# Fitting a minibinder to phospholipase A2 OS2

How does a small protein grip a surface where oily side chains sit beside charged groups and exposed backbone? It has to cover the nonpolar parts closely while offering a partner to each polar group it takes out of water. That is the problem posed by this site on phospholipase A2 OS2, from the taipan Oxyuranus scutellatus scutellatus. Every structure and outcome here is computed, so treat each as a model's plausible guess rather than a measurement.

The target: NLAQFGFMIRCANGGSRSPLDYTDYGCYCGKGGRGTPVDDLDRCCQVHDECYGEAEKRLGCSPFVTLYSWKCYGKAPSCNTKTDCQRFVCNCDAKAAECFARSPYQKKNWNINTKARCK

The starting binder, of 76 residues: MIDVGKLSDEELEEFLEDVSKQIDDYAKGKGKSKKEREHFKFFILNFFKFMQKGGPNDFSVVSEKDIEDVIKFVVQ

Each candidate adds mutations to the incumbent, the best binder so far, and is compared with it.

## Phe48→Leu, Lys72→Asp, Val74→Ile

The binder's Phe48 grazes target Phe7, Lys72 lies against target Leu20, and Val74 meets target Leu2 and Ala3. What comes of two hydrophobic swaps and a charge reversal?

The candidate ranks far worse, with no reliable placement on the target. Aspartate may lack the reach that lets lysine cover a leucine, but any of the three mutations could be responsible.

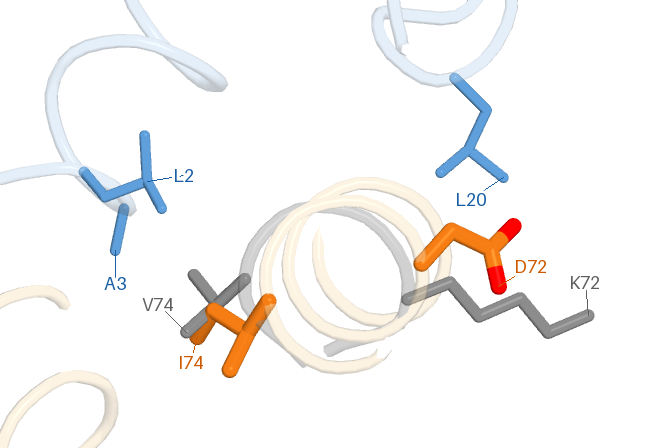
Val74→Ile and Lys72→Asp overlaid on the incumbent's pose, with old side chains gray, new ones orange, and target Leu2, Ala3 and Leu20 blue. Each close-up shows one of several predicted models, with close polar atoms joined by dashes; some don't hold up in repeat predictions, and the text doesn't count them.

## Phe48→Asn, Asp66→Lys, Phe73→Gly

While Phe48 is peripheral, binder Asp66 forms a salt bridge with target Arg10, and binder Phe73 nestles among target Leu2, Phe5, Gly6, Ile9, Pro19 and Thr23. How does replacing all three play out?

It is predicted to weaken binding greatly, and no convincing complex emerges. Plausibly, glycine leaves the pocket empty and lysine repels the arginine, though the effects cannot be separated.

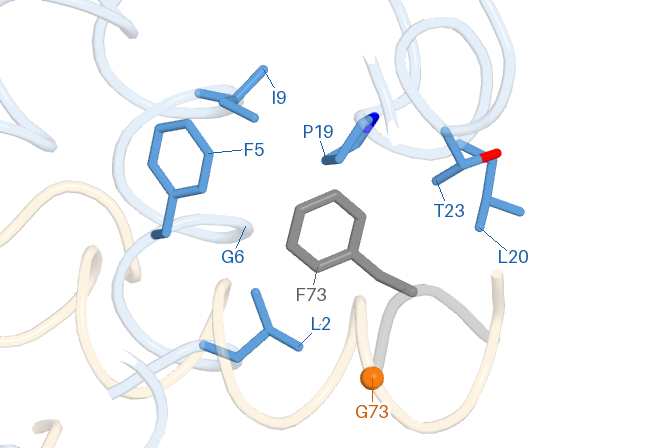
Phe73→Gly overlaid on the incumbent's pose, among target Leu2, Phe5, Gly6, Ile9, Pro19 and Thr23.

## Phe48→Ile, Phe59→Trp, Asp66→His

In the binder's loop, Phe59 touches target Cys72 and Gly74 and makes a backbone hydrogen bond to target Arg10. What if its ring grows, peripheral Phe48 becomes isoleucine, and salt-bridging Asp66 becomes histidine?

This combination ranks far lower, its binding geometry unresolved. Mostly neutral histidine probably forfeits the salt bridge, and tryptophan may crowd the loop.

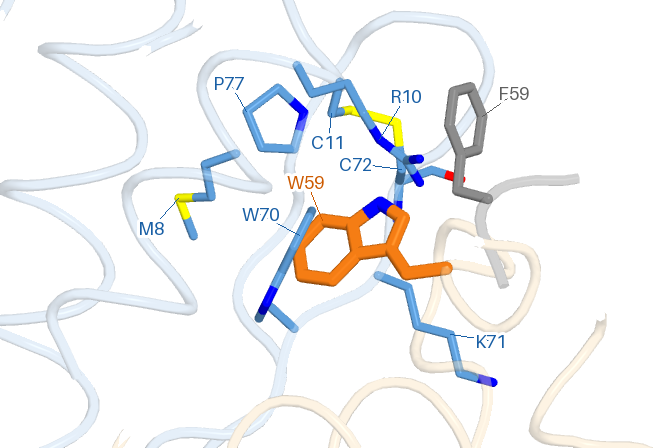
Phe59→Trp overlaid on the incumbent's pose, near target Arg10, Trp70, Lys71 and Cys72.

## Phe47→Met, Phe50→Leu

On the binder's second helix, Phe47 rests on target Ala3, Gln4 and Phe7, and Phe50 on target Ser69. What happens when both rings give way to nonaromatic hydrophobic side chains?

The pair ranks far better and is carried forward in a new incumbent. Met47 keeps the same partners, while Leu50 now meets target Leu67, as does binder Asn46. Flexible methionine and smaller leucine may let the helix settle more comfortably, but neither can claim the gain alone.

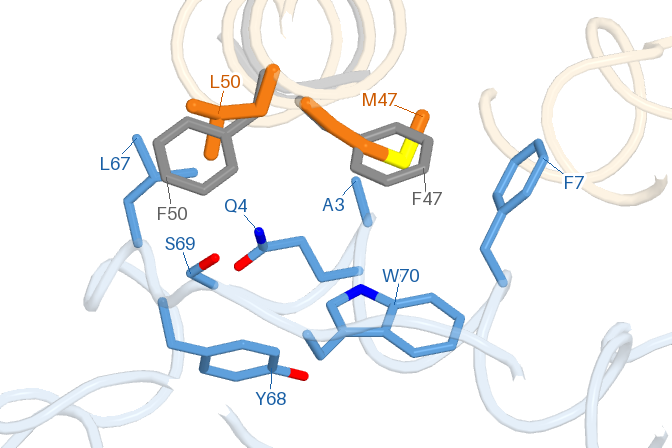
Phe47→Met and Phe50→Leu with target Ala3, Gln4, Phe7, Leu67 and Ser69.

## Phe73→Tyr

Binder Phe73 occupies the largely nonpolar pocket that includes target Phe5 and Ile9. How much difference can one hydroxyl make?

Enough for the candidate to rank worse. Tyr73 still touches target Leu2, Gly6, Pro19 and Thr23, but loses Phe5 and Ile9. A hydroxyl adds length and is costly to bury without a partner, so it likely keeps the ring from seating fully.

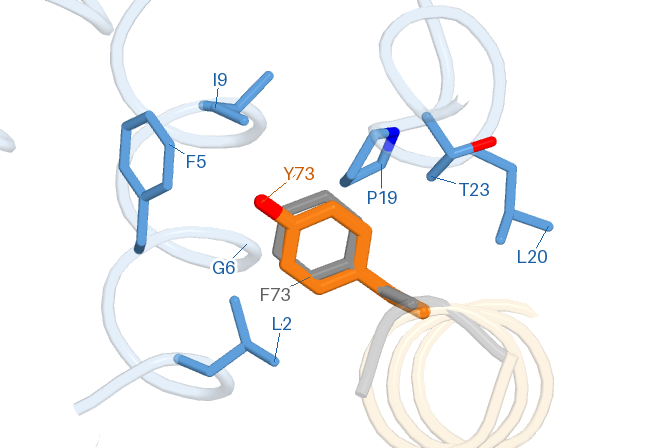
Phe73→Tyr among target Leu2, Phe5, Gly6, Ile9, Pro19 and Thr23.

## Met47→Val, Asp66→Asn

Binder Met47 spans target Ala3, Gln4 and Phe7, and Asp66 pairs with target Arg10. Where do a shorter side chain and a neutral amide leave the design?

Far lower in the ranking, and without a dependable pose. Valine has less reach and suits helices less well, while asparagine cannot form a salt bridge. Either could matter.

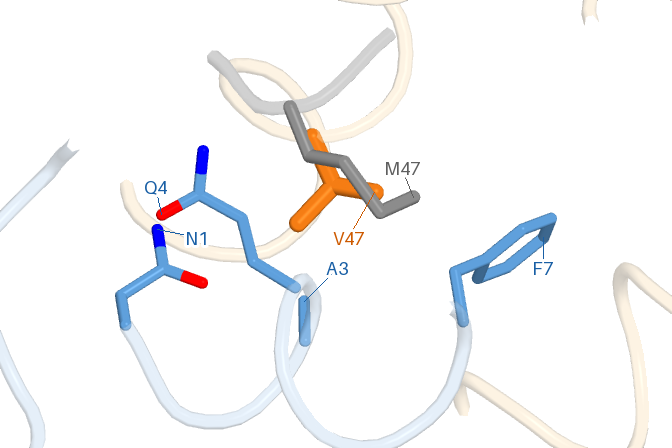
Met47→Val overlaid on the incumbent's pose, beside target Asn1, Ala3, Gln4 and Phe7.

## Met47→Trp, Val74→Leu

The binder's Met47 and Val74 both touch Ala3 on the target's first helix. What follows from enlarging both?

The mutations are predicted to be very harmful, leaving the binder's position uncertain. There may be too little room for extra bulk against that helix.

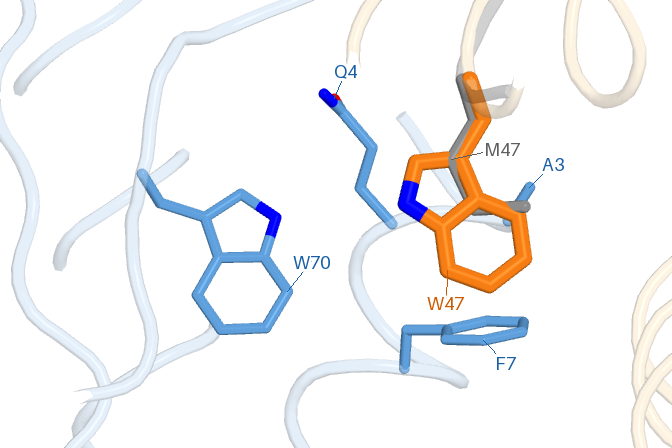
Met47→Trp overlaid on the incumbent's pose, with target Ala3, Gln4, Phe7 and Trp70.

## Ile44→Leu, Val70→Lys, Gln76→Ala

Binder Ile44 brushes target Ala3, Val70 sits against target Ala3 and Phe7, and Gln76 meets target Thr23. How do an isomer swap, a new charge and a trimmed terminal residue add up?

They rank far worse, and no clear binding mode is found. Placing lysine's charge against a nonpolar patch is the likeliest cost, although it is not tested alone.

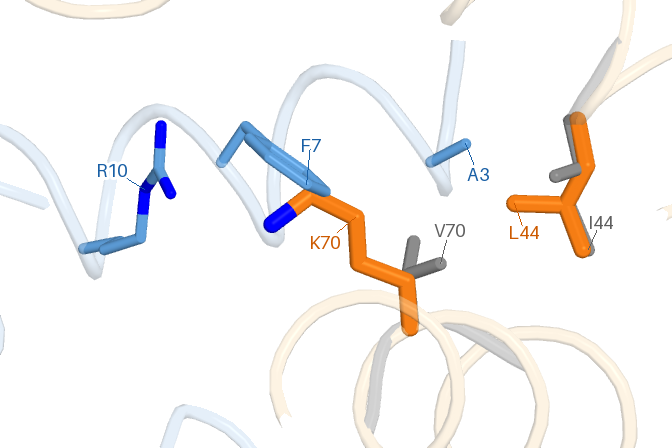
Val70→Lys and Ile44→Leu overlaid on the incumbent's pose, near target Ala3, Phe7 and Arg10.

## Val70→Trp, Gln76→Asn

Suppose binder Val70, facing target Ala3 and Phe7, becomes a large aromatic, while Gln76, beside target Thr23, shortens. What would you expect?

Binding is predicted to weaken sharply, and the modelled contacts cannot be trusted. Tryptophan may overfill a space that fits valine, though the terminal mutation could contribute.

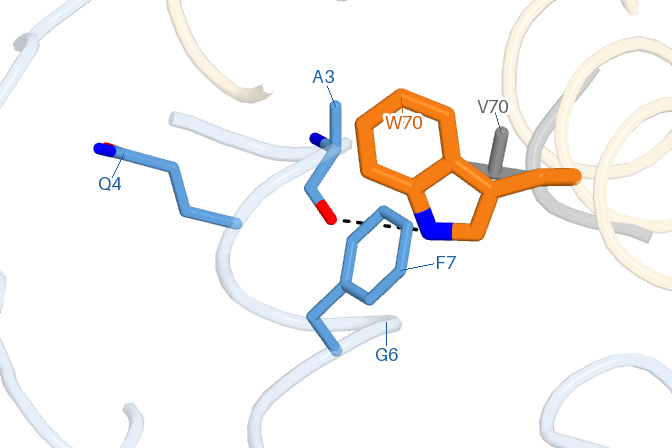
Val70→Trp with target Ala3, Gln4, Gly6 and Phe7.

## Ile44→Arg, Leu50→Ala, Phe59→Ile

Binder Ile44 skims target Ala3, Leu50 covers target Leu67, and Phe59 leans on target Cys72. What is the effect of charging the first and shrinking the others?

The candidate ranks far below the incumbent, with no settled pose to explain why. Lost packing at position 50 is one possibility among several.

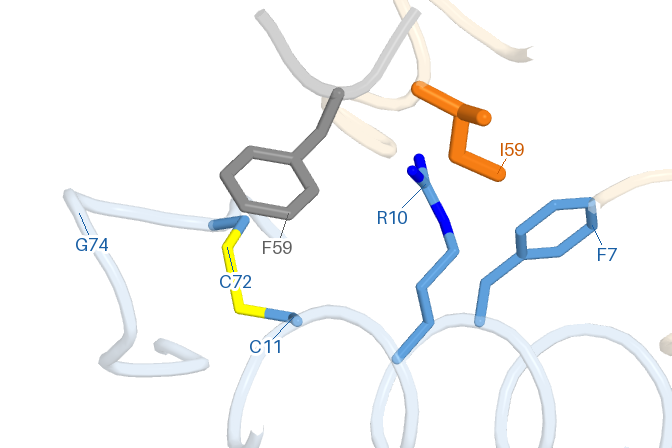
Phe59→Ile near target Phe7, Arg10, Cys11, Cys72 and Gly74.

## Phe59→Gln, Asp69→Glu, Val70→Leu

Binder Asp69 hydrogen-bonds to target Ser18 and touches target Leu20, while its neighbour Val70 meets target Ala3 and Phe7. What if each gains a carbon and Phe59, against target Cys72, turns polar?

Together they are predicted to be strongly harmful, and yield no credible complex. The longer side chains might displace the binder's third helix, or the loop might lose its packing.

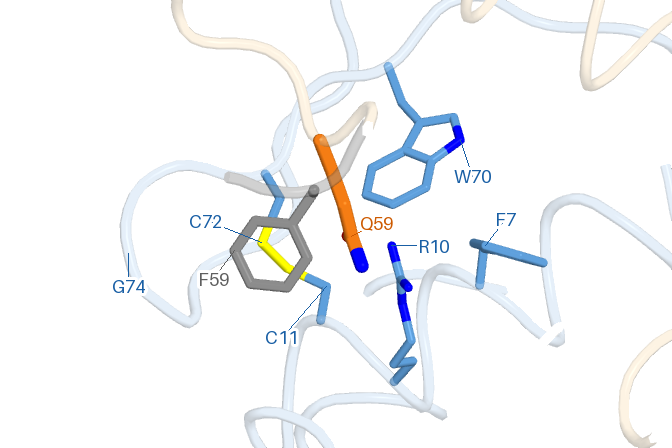
Phe59→Gln overlaid on the incumbent's pose, with target Phe7, Arg10, Trp70 and Cys72.

## Phe59→Leu, Lys65→His

Binder Phe59 contacts target Arg10 and Cys72, whereas Lys65 only just reaches target Ser18. How do leucine and histidine compare?

They rank lower. Leu59 keeps the backbone bond to target Arg10 and touches target Phe7, Trp70 and Cys72, while His65 has no lasting contact. The loop residue gains neighbours, so the contacts do not readily explain the decline.

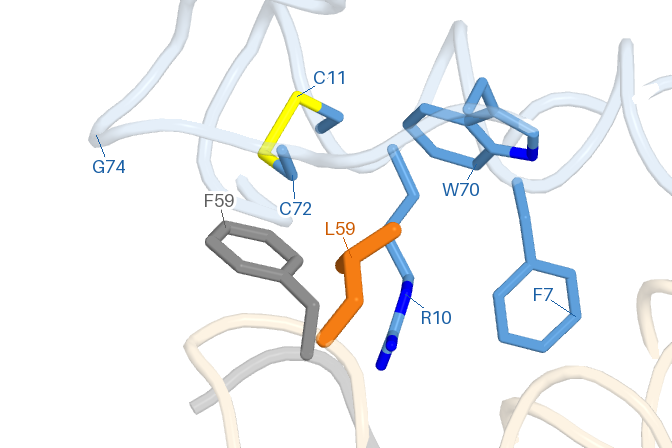
Phe59→Leu beside target Phe7, Arg10, Trp70 and Cys72.

## Met47→Trp, Asp66→Trp, Gln76→Tyr

Binder Met47 lies along the target's first helix, Asp66 pairs with target Arg10, and Gln76 touches target Thr23. What do three large aromatics do here?

The design ranks far worse and cannot be placed with confidence. Losing the acid at 66 and crowding position 47 are both reasonable suspects.

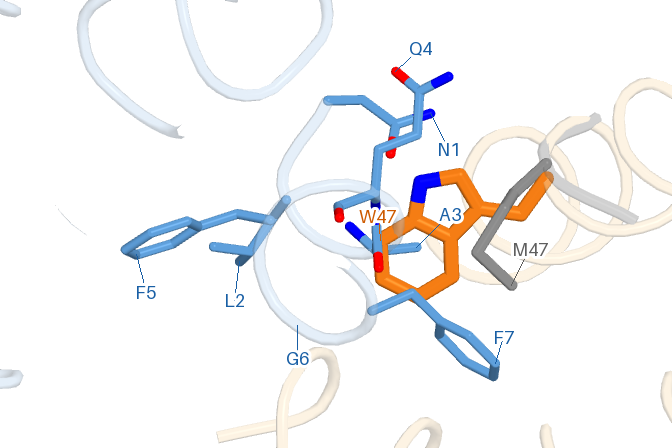
Met47→Trp overlaid on the incumbent's pose, along target Asn1 through Phe7.

## Phe59→Gln, Asp69→Glu

Binder Phe59, at target Cys72, and Asp69, at target Ser18 and Leu20, mutate as before, but Val70 stays. Does that alter the picture?

Again the candidate ranks far lower, with no reliable pose. Val70→Leu is therefore not required for the drop, but which of these two mutations matters remains open.

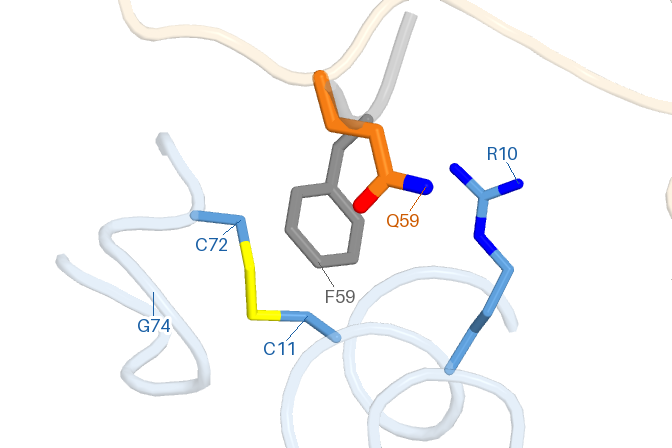
Phe59→Gln overlaid on the incumbent's pose, near target Arg10, Cys11, Cys72 and Gly74.

## Phe43→Ile, Asp58→Glu, Phe59→Glu

Binder Phe43 touches target Val65 and makes a backbone hydrogen bond to target Asn1. Asp58 has no stable partner, and Phe59 contacts target Arg10 and Cys72. How do an isoleucine and two glutamates fare?

They are predicted to strengthen binding greatly, and all three pass into the incumbent. Ile43 keeps both interactions and adds packing against target Asn1. Glu58 touches target Cys72 and hydrogen-bonds to the backbone of target Gly74. Glu59 retains the Arg10 bond, lies against target Trp70 and Lys71, and hydrogen-bonds to the backbone of target Cys72.

Elsewhere, binder Asp66 gains contact with target Phe7, while binder Met51 loses it and binder Asn46 leaves target Leu67. The glutamates plausibly fasten the loop to exposed backbone around the target's strand, though the credit belongs to all three mutations as a set.

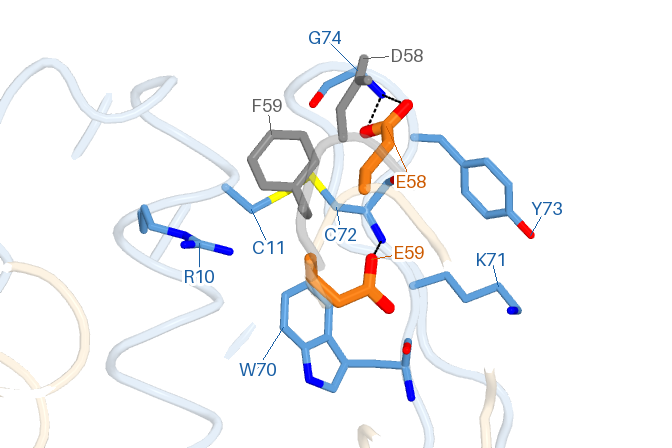
Phe59→Glu and Asp58→Glu with target Arg10 and Trp70 through Gly74.

## Gly54→Glu

Gly54, in the binder's second helix, makes no steady contact with the target. What does giving it an acidic side chain do?

The mutation is predicted to be helpful, and this candidate becomes the incumbent. Glu54 hydrogen-bonds to target Ser69 and forms a salt bridge with target Lys71. That lysine also gains a salt bridge with binder Glu59 and contact with binder Asn57, while binder Met51 returns to target Phe7. Charge pairing is a likely reason, perhaps aided by glutamate's greater preference for helices.

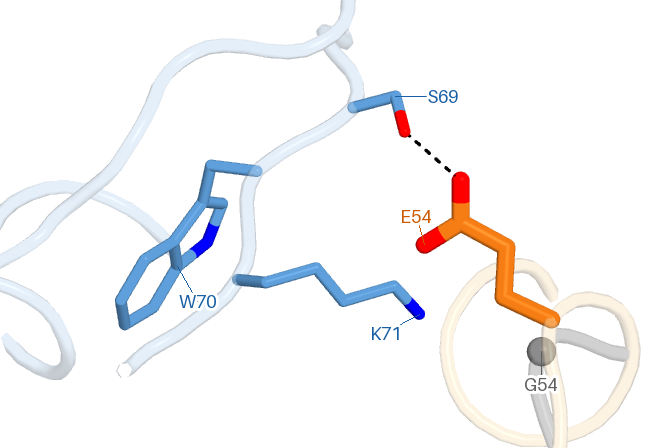
Gly54→Glu with target Ser69, Trp70 and Lys71.

## What this target wants from a binder

The best design overall ranks far above the start and carries Phe43→Ile, Phe47→Met, Phe50→Leu, Gly54→Glu, Asp58→Glu and Phe59→Glu.

Its sequence: MIDVGKLSDEELEEFLEDVSKQIDDYAKGKGKSKKEREHFKFIILNMFKLMQKEGPNEESVVSEKDIEDVIKFVVQ

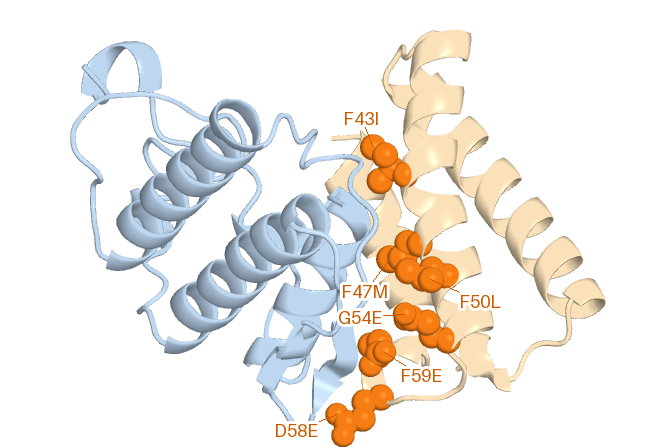
The whole final complex, with the target pale blue, the binder pale orange, and side chains that differ from the start as orange spheres.

The predictions favor moderately sized hydrophobic side chains along the binder's second helix: Ile43 at target Asn1 and Val65, Met47 across target Ala3, Gln4 and Phe7, and Leu50 at target Leu67. On the third helix, they favor Phe73 in the nonpolar pocket and compact valines at 70 and 74 around target Ala3.

Around this core, they favor acids. Binder Glu54 and Glu59 pair with target Lys71, Glu58 and Glu59 reach the target's backbone, Asp66 pairs with target Arg10, and Asp69 bonds to target Ser18.

The clearest thing to avoid is a hydroxyl on the binder's ring at 73. The predictions also disfavor designs that remove the acid at 66, put charge or bulk at 70, or use tryptophan or valine at 47, although those warnings all rest on mutations made in combination.